Side-chain replacements in a minibinder for a bacterial exonuclease

The target is an exonuclease from Alphaproteobacteria, or possibly one domain of it. The site spans helices, strands and loops, and combines a group of acidic side chains with nonpolar patches and a few basic residues.

Target sequence: MTDIPFEKYVFLDFEASGLDPNSWPIELGVSWITTDFQVETYANLIKPSPDWFEDAWSPISAEVHNIPRRDLDTAPSLDVVARDFLTILGDRIALSDAPAFERHWLETLLQAAQLVNTVQIQDFDATTFQTFPDAALNHIYERMTRGRKKHRAGDDSAKLAEAWAVGLRHLKNGGSKL

Starting minibinder, 78 residues: MPRYIDPRFVREEAREILFKLAMNIENGGDFDESLEDVRAIRELFEEYKDNPEFREALASLDLRFEKLKREYEERRRR

A model of the two together, with the target as the first chain:
């Protein structure tokens, strides 16, 4: 029976103002798997720092995430979202579909919140292949291809976690044969 | 001519192609039936092979592709 260390990870997704180097985070989503293989999710929009460049707001990116710029004006403060994330994260590792971009967006968030960034972000696919046996991989990737992507950070982070949860349930059932 | 590409979209495409290949192989399908998907995944890997933001994930997905190709070749010889 393969013992998958799922409790050491969270699944991270951001939506951002755009993709250029001056881009900033607009929504944080983080999901994790409980001991009964259920997925829990935290998500919030992020009220921008006044120091972040408004010129980095991309209309092209806005067509993808569909978050109106004005919704950020009433979103939770970046300080609250940053501290909530670190509390949820604890000493875990964050898995990401876009590690370089999400390292940038997380650094931007934590720097604005005046918090030290010691967060480890690892690649979702690489970690998945290193962690799961082949028997589970087809189930994980079947779930990854199922359903419409919503392009919202909470739902998208949950999709990653749910794929792992499918793999975990497969291994548990296959190992027990009950 | 994209200046910045969201790697999450490229990965979604790669995962879909690899999943289709995996299912075809598992179901005893012919490699020729997957030829377009094989070409598509190779072109995707070639397009992004030198991009540091994709390097780790593409290496992992390429390993899955090579494993699937090996499984197909072994099934043909049976």
């Amino acid at each position: 029976m393969t013992d998958i260390p799922f409790e050491k990870y969270v699944f991270l997704d951001f939506e951002a103002s755009g993709l250029d180097p001056n881009s900033w985070p607009i929504e944080l989503g983080v999901s994790w798997i409980t001991t009964d293989f259920q997925v829990e999710t935290y998500a919030n929009l992020i009220k921008p720092s006044p120091d972040w460049f408004e010129d980095a707001w991309s209309p092209i990116s806005a067509e993808v995430h569909n978050i109106p710029r004005r919704d950020l004006d009433t979103a939770p403060s970046l300080d609250v979202v940053a501290r909530d994330f670190l509390t949820i994260l604890g000493d875990r590792i964050a898995l990401s579909d876009a590690p370089a971009f999400e390292r940038h967006w997380l650094e931007t968030l934590l720097q604005a919140a005046q918090l030290v960034n010691t967060v480890q972000i690892q690649d979702f696919d690489a970690t998945t292949f290193q962690t799961f046996p082949d028997a589970a991989l087809n189930h994980i990737y079947e779930r990854m291809t199922r359903g419409r992507k919503k392009h919202r950070a909470g739902d998208d982070s949950a999709k990653l976690a749910e794929a792992w949860a499918v793999g975990l349930r497969h291994l548990k059932n296959g190992g027990s044969k009950l | 001519m994209p200046r910045y590409i969201d790697p999450r979209f490229v990965r979604e495409e790669a995962r879909e192609i690899l999943f289709k290949l995996a299912m075809n192989i598992e179901n005893g399908g012919d490699f020729d039936e997957s030829l377009e998907d094989v070409r598509a995944i190779r072109e995707l890997f070639e397009e992004y092979k030198d991009n540091p933001e994709f390097r780790e994930a593409l290496a992992s997905l390429d390993l899955r592709f090579e494993k699937l190709k090996r499984e197909y070749e072994e099934r043909r010889r049976r």

All structures, and all gains, losses and ties in binding, are computed estimates rather than measurements. Each mutant is made from, and compared with, the best design so far, called the working design. Residues belong to the binder unless marked as the target's.

1. Lysine in place of Ala57, in helix 3, is predicted to impair binding severely. The alanine has no lasting contact with the target, and the mutant cannot be placed reliably. There may be too little room for a long side chain, but the contacts do not establish this.

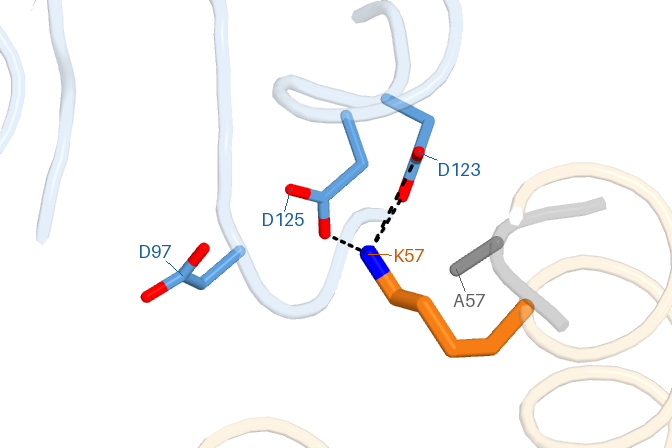
Lysine in place of Ala57, with the old side chain gray, the new one orange and target Asp97, Asp123 and Asp125 blue. In every panel, a dashed line is a polar contact in that particular model; the text counts only contacts that most of the models share.

2. With lysine in place of Glu12, in helix 1, computed binding goes down. The glutamate lies against target Lys149 and forms a salt bridge with it, whereas the lysine finds no stable partner. Reversing the charge probably turns a local attraction into repulsion.

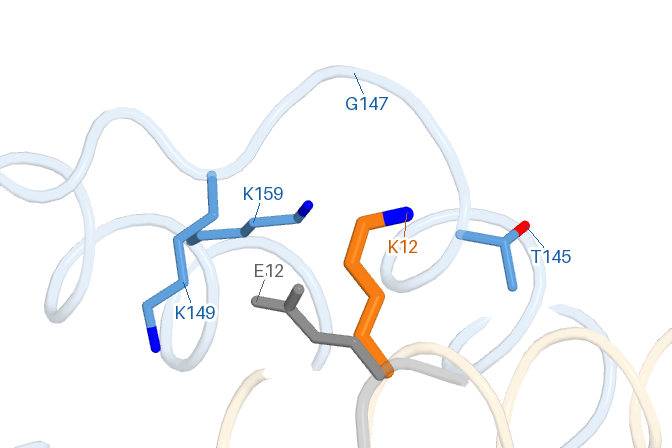
Lysine in place of Glu12, with target Thr145, Lys149 and Lys159.

3. Lysine in place of Arg11, tyrosine in place of Glu53 and asparagine in place of Ser60 together leave the ranking about level. In helix 1, Lys11 retains the arginine's salt bridges to target Asp123 and Asp125 and its hydrogen bond to the backbone of target Asp97. In helix 3, Tyr53 gives up contact with target Ala100 and Phe101, while Asn60 settles against target Ala126 and Phe129. The individual effects may be small or may cancel.

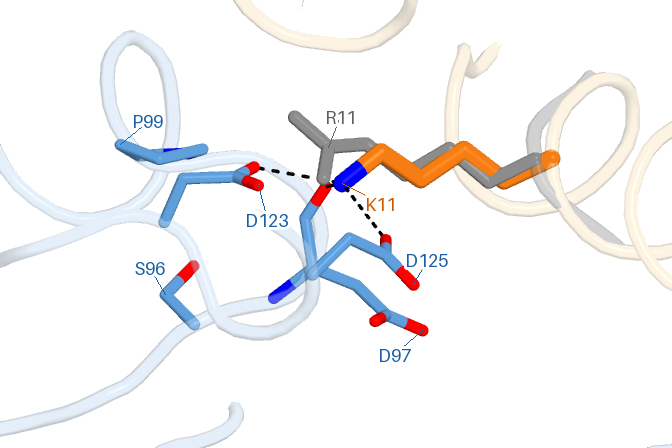
Lysine in place of Arg11, with target Asp97, Asp123 and Asp125.

4. A mutant with tyrosine in place of Arg11, asparagine in place of Glu56 and tyrosine in place of Ala57 ranks far lower. No dependable model of the complex emerges. Of the original residues, only Arg11 engages the target steadily, and tyrosine cannot reproduce its salt bridges. Added bulk at position 57 is also a plausible cause, given the result with lysine there.

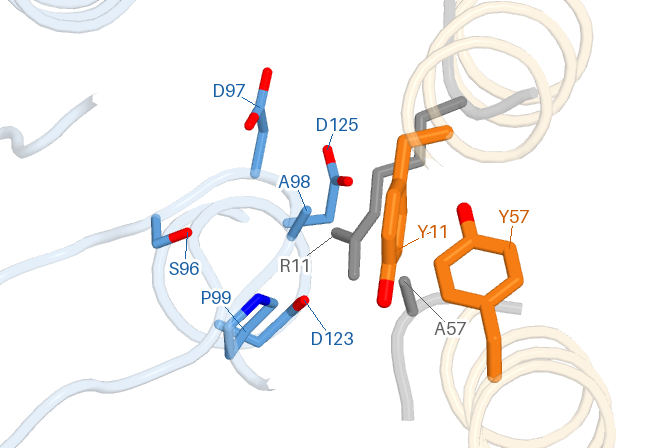
Tyrosines in place of Arg11 and Ala57, with target Asp97, Pro99, Asp123 and Asp125.

5. Arginine in place of Asp6, in the loop before helix 1, sends computed binding sharply down. The aspartate rests on target Leu19, while the mutant's position on the target is uncertain. Greater length or a positive charge near the binder's own Arg8 may be responsible, although the contacts do not settle the matter.

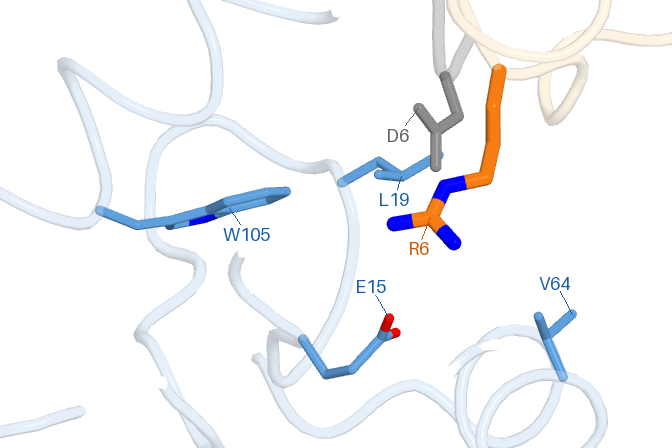
Arginine in place of Asp6, with target Glu15, Leu19, Val64 and Trp105.

6. Glycine in place of Glu56, in helix 3, is computed to be roughly neutral. Neither residue holds a contact with the target in these models, so the side chain appears dispensable in this design.

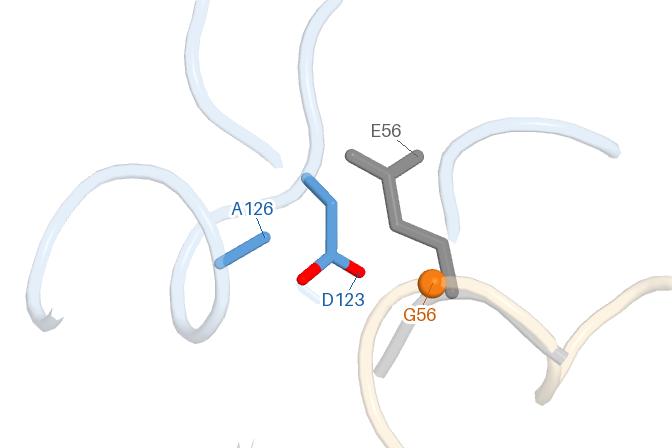
Glycine in place of Glu56, with target Asp123 and Ala126.

7. Threonine in place of Glu16, in helix 1, makes little difference to predicted binding. The glutamate sits against target Thr145, which the shorter threonine only grazes, and Ser60 gains contact with target Asp125. Either the weakened contact matters little or the new one offsets it.

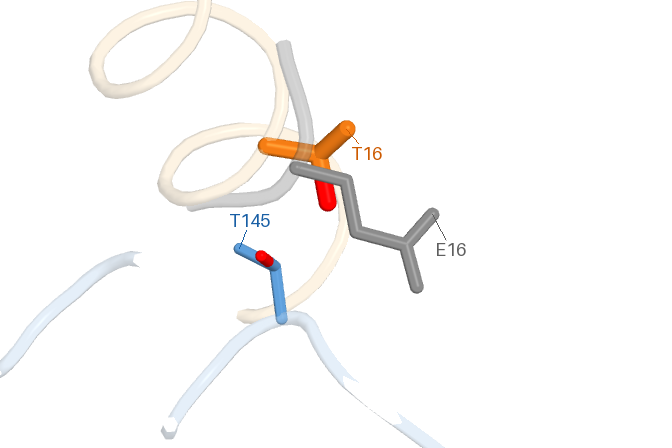
Threonine in place of Glu16, with target Thr145.

8. Histidine in place of Arg11, combined with alanine in place of Phe19, is computed to be strongly unfavorable. The mutant has no well-defined binding mode. Histidine, shorter and mostly uncharged, is unlikely to sustain the salt bridges to target Asp123 and Asp125, and alanine lacks the ring that covers target Tyr141 and Glu142. Either loss from helix 1 could account for the result.

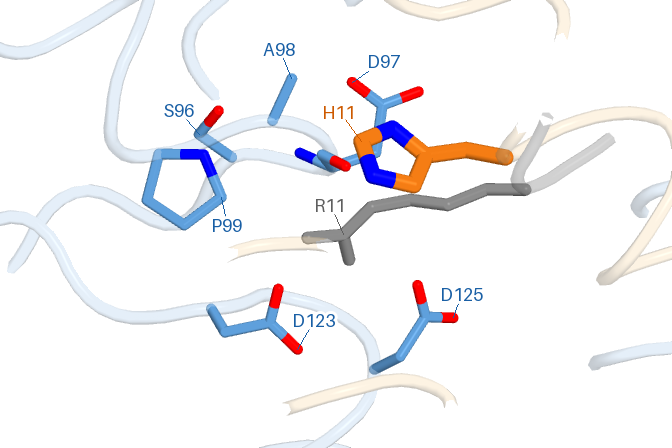
Histidine in place of Arg11, with target Asp97, Asp123 and Asp125.

9. Leucine in place of Arg15, in helix 1, is predicted to impair binding greatly. The arginine pairs with target Asp97 and Asp125 while lying against target Tyr141 and Met144, and without it the complex cannot be modelled with confidence. Leucine offers nonpolar surface but neither charge nor comparable reach, which suggests that these properties matter here.

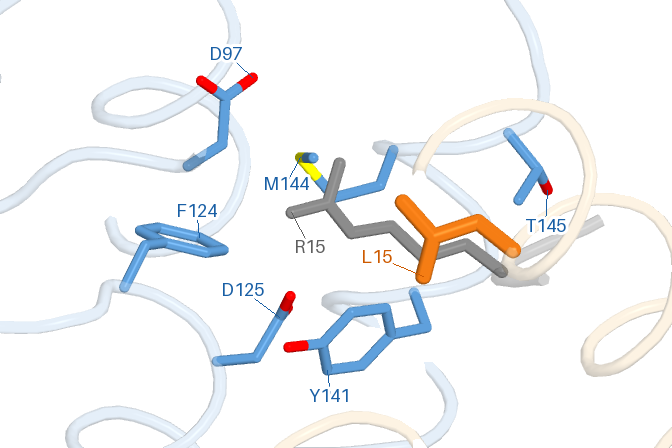
Leucine in place of Arg15, with target Asp97, Asp125, Tyr141 and Met144.

10. With valine in place of Tyr4, in the N-terminal loop, the ranking is essentially unchanged. Valine keeps the contact with target Leu19 and loses that with target Asp20, so a smaller nonpolar group seems sufficient here. The starting sequence remains the working design.

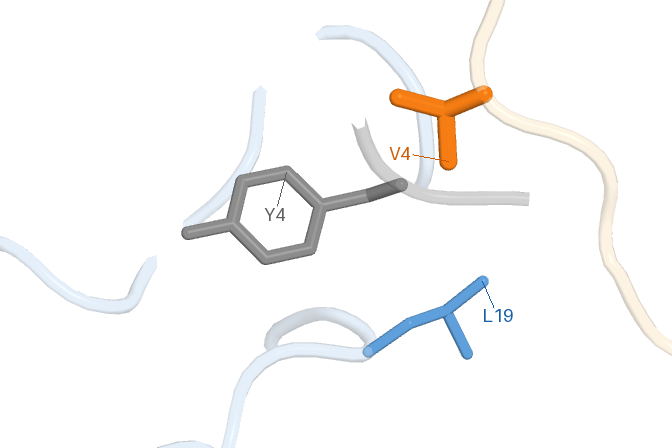
Valine in place of Tyr4, with target Leu19 and the old binder laid onto the new pose.

11. Alanine in place of Ser60 and isoleucine in place of Leu63, both in helix 3, are together predicted to improve binding. Where the serine only brushes the surface, Ala60 fits against target Asp125 and Ala126. Ile63 reaches target Ala126 and Gln130, whereas the leucine has no regular partner, and Arg15 adds packing against target Asp97 and Asp125. A closer fit is the likely explanation, though neither replacement can be credited alone. Both enter the working design.

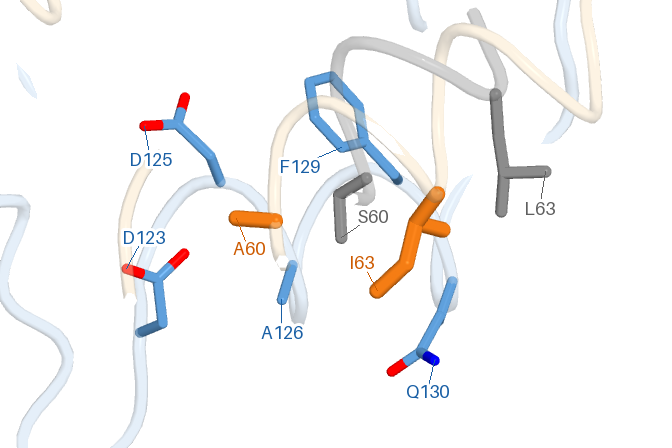
Alanine in place of Ser60 and isoleucine in place of Leu63, with target Asp125, Ala126, Phe129 and Gln130.

12. With phenylalanine in place of Arg64, in helix 3, computed binding goes down steeply. In the working design, the arginine lies along target Phe129 and Leu137, forms a salt bridge with target Asp134 and donates a hydrogen bond to target Asn138. The ring retains only target Phe129, and Arg15 and Ile63 lose some packing, although Arg8 gains contact with target Asp97. Aromatic contact apparently cannot make up for the polar interactions.

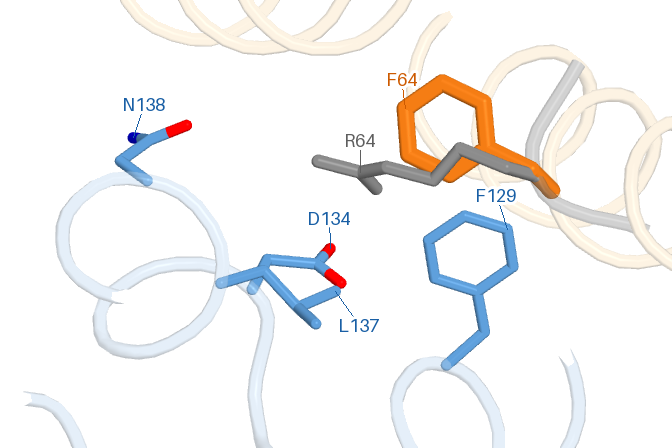
Phenylalanine in place of Arg64, with target Phe129, Asp134, Leu137 and Asn138.

13. Alanine in place of Glu53, in helix 3, ranks higher and joins the working design. The glutamate contacts target Ala98, Ala100 and Phe101, with hydrogen bonds to the backbone there, whereas alanine merely skims target Phe101. These local losses do not explain the gain. Elsewhere, Pro7 now meets target Leu19 and Ala98 and Arg11 presses against target Asp125, while Glu16 and Ala60 lose some contact. The smaller residue may let the start of helix 1 seat more closely.

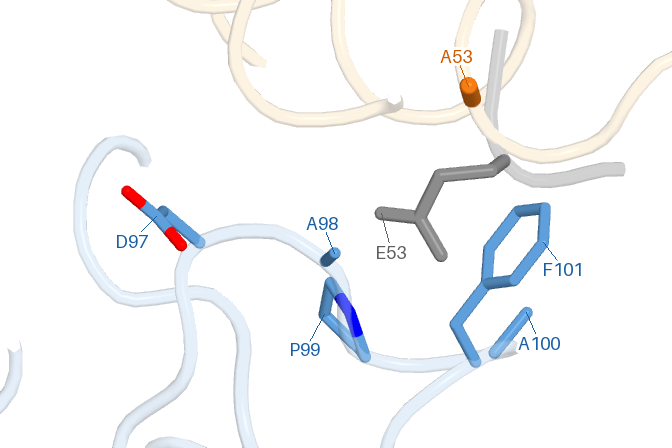
Alanine in place of Glu53, with target Ala98, Ala100 and Phe101.

14. The pairing of threonine in place of Arg8 and lysine in place of Glu71 is computed to be unfavorable. In helix 1, Arg8 makes a salt bridge to target Asp13 and a hydrogen bond to the backbone of target Phe14, while threonine hardly reaches the surface. The packing just gained by Pro7 and Arg11 disappears, and that of Glu16 and Ala60 returns. In helix 3, Lys71 replaces a like-charge approach to target Asp134 with a salt bridge. Losing Arg8 probably outweighs this, but the replacements are not tested separately.

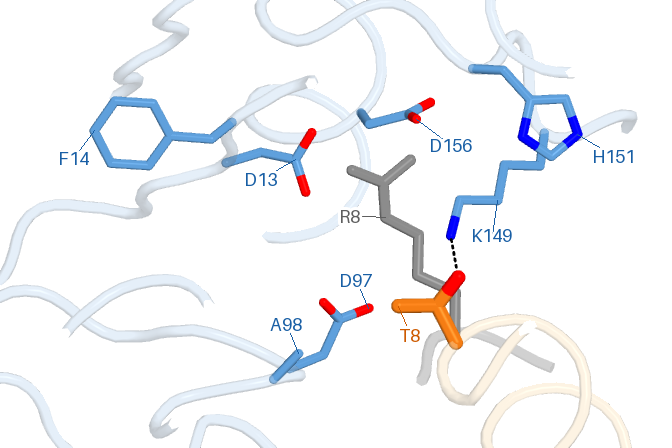
Threonine in place of Arg8, with target Asp13, Phe14, Asp97 and Lys149.

15. Aspartate in place of Glu56 ranks lower. In the current working design, this helix 3 glutamate contacts target Pro99 and Ala100, accepts a hydrogen bond from the latter's backbone and pairs with target Arg103. Aspartate keeps only target Pro99, presumably because it is a carbon shorter. The neutral result with glycine comes from a design in which Glu56 is not engaged, so the position's value seems to depend on its surroundings.

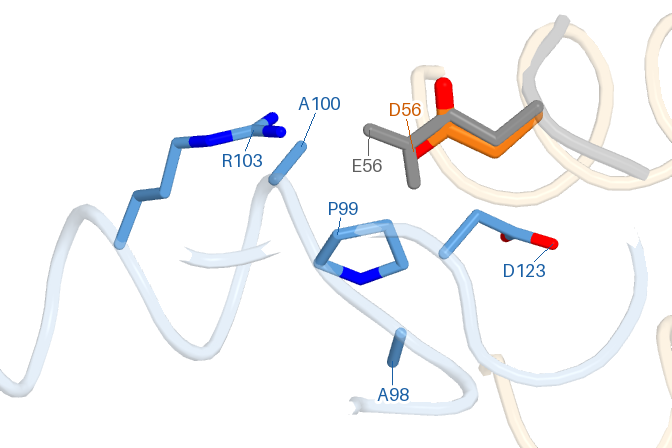
Aspartate in place of Glu56, with target Pro99, Ala100 and Arg103.

16. With proline in place of Met1, glutamate in place of Asp6 and histidine in place of Phe19, computed binding goes up. In the N-terminal loop, position 1 has no persistent target contact before or after, while Glu6 rests on target Val64, which the aspartate scarcely reaches. In helix 1, His19 preserves the ring's contact with target Tyr141 and Glu142, exchanges target Thr145 for target Asn138 and adds a hydrogen bond to target Glu142. Tyr4 gains hydrogen bonds to target Ser58 and the backbone of target Leu19, while Arg8 loses its bond to target Phe14. Longer reach and a polar ring may both contribute, and all three replacements are kept.

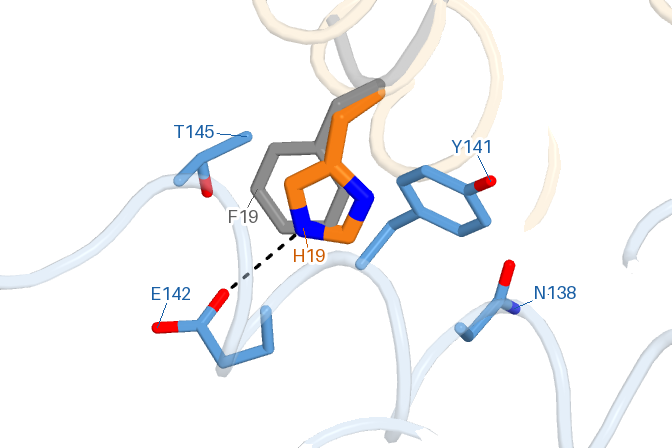
Histidine in place of Phe19, with target Asn138, Tyr141, Glu142 and Thr145.

Mutant 16 is the best design overall, carrying Pro1, Glu6, His19, Ala53, Ala60 and Ile63. It ranks far higher than the start, and its interface is predicted with confidence.

Final sequence: PPRYIEPRFVREEAREILHKLAMNIENGGDFDESLEDVRAIRELFEEYKDNPAFREALAALDIRFEKLKREYEERRRR

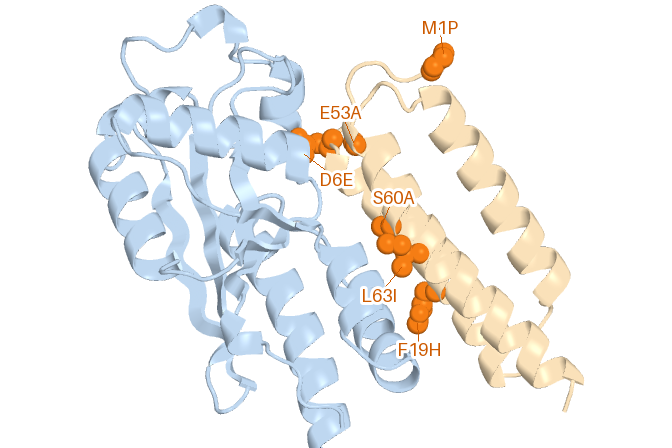
The final complex, with the target pale blue, the binder pale orange and side chains that differ from the start as orange spheres.

Against this target, the predictions favor long, positive side chains along helix 1. Arg8 pairs with target Asp13, Glu15 and Asp156, while Arg11 and Arg15 share the acidic cluster of target Asp97, Asp123 and Asp125. Lysine appears acceptable at position 11. Position 12 favors an acid facing target Lys149, and position 19 suits a ring, possibly best one that can form a hydrogen bond. In the preceding loop, position 6 suits an acid, and position 4 accepts tyrosine or, at least in the starting design, valine.

On helix 3, the predictions favor arginine at 64, a small residue at 53, alanine at 60 together with isoleucine at 63, and the full reach of glutamate at 56 once it engages the target. They argue against reversing the charge at 6 or 12, placing a large side chain at 57, and exchanging the interface arginines for uncharged residues.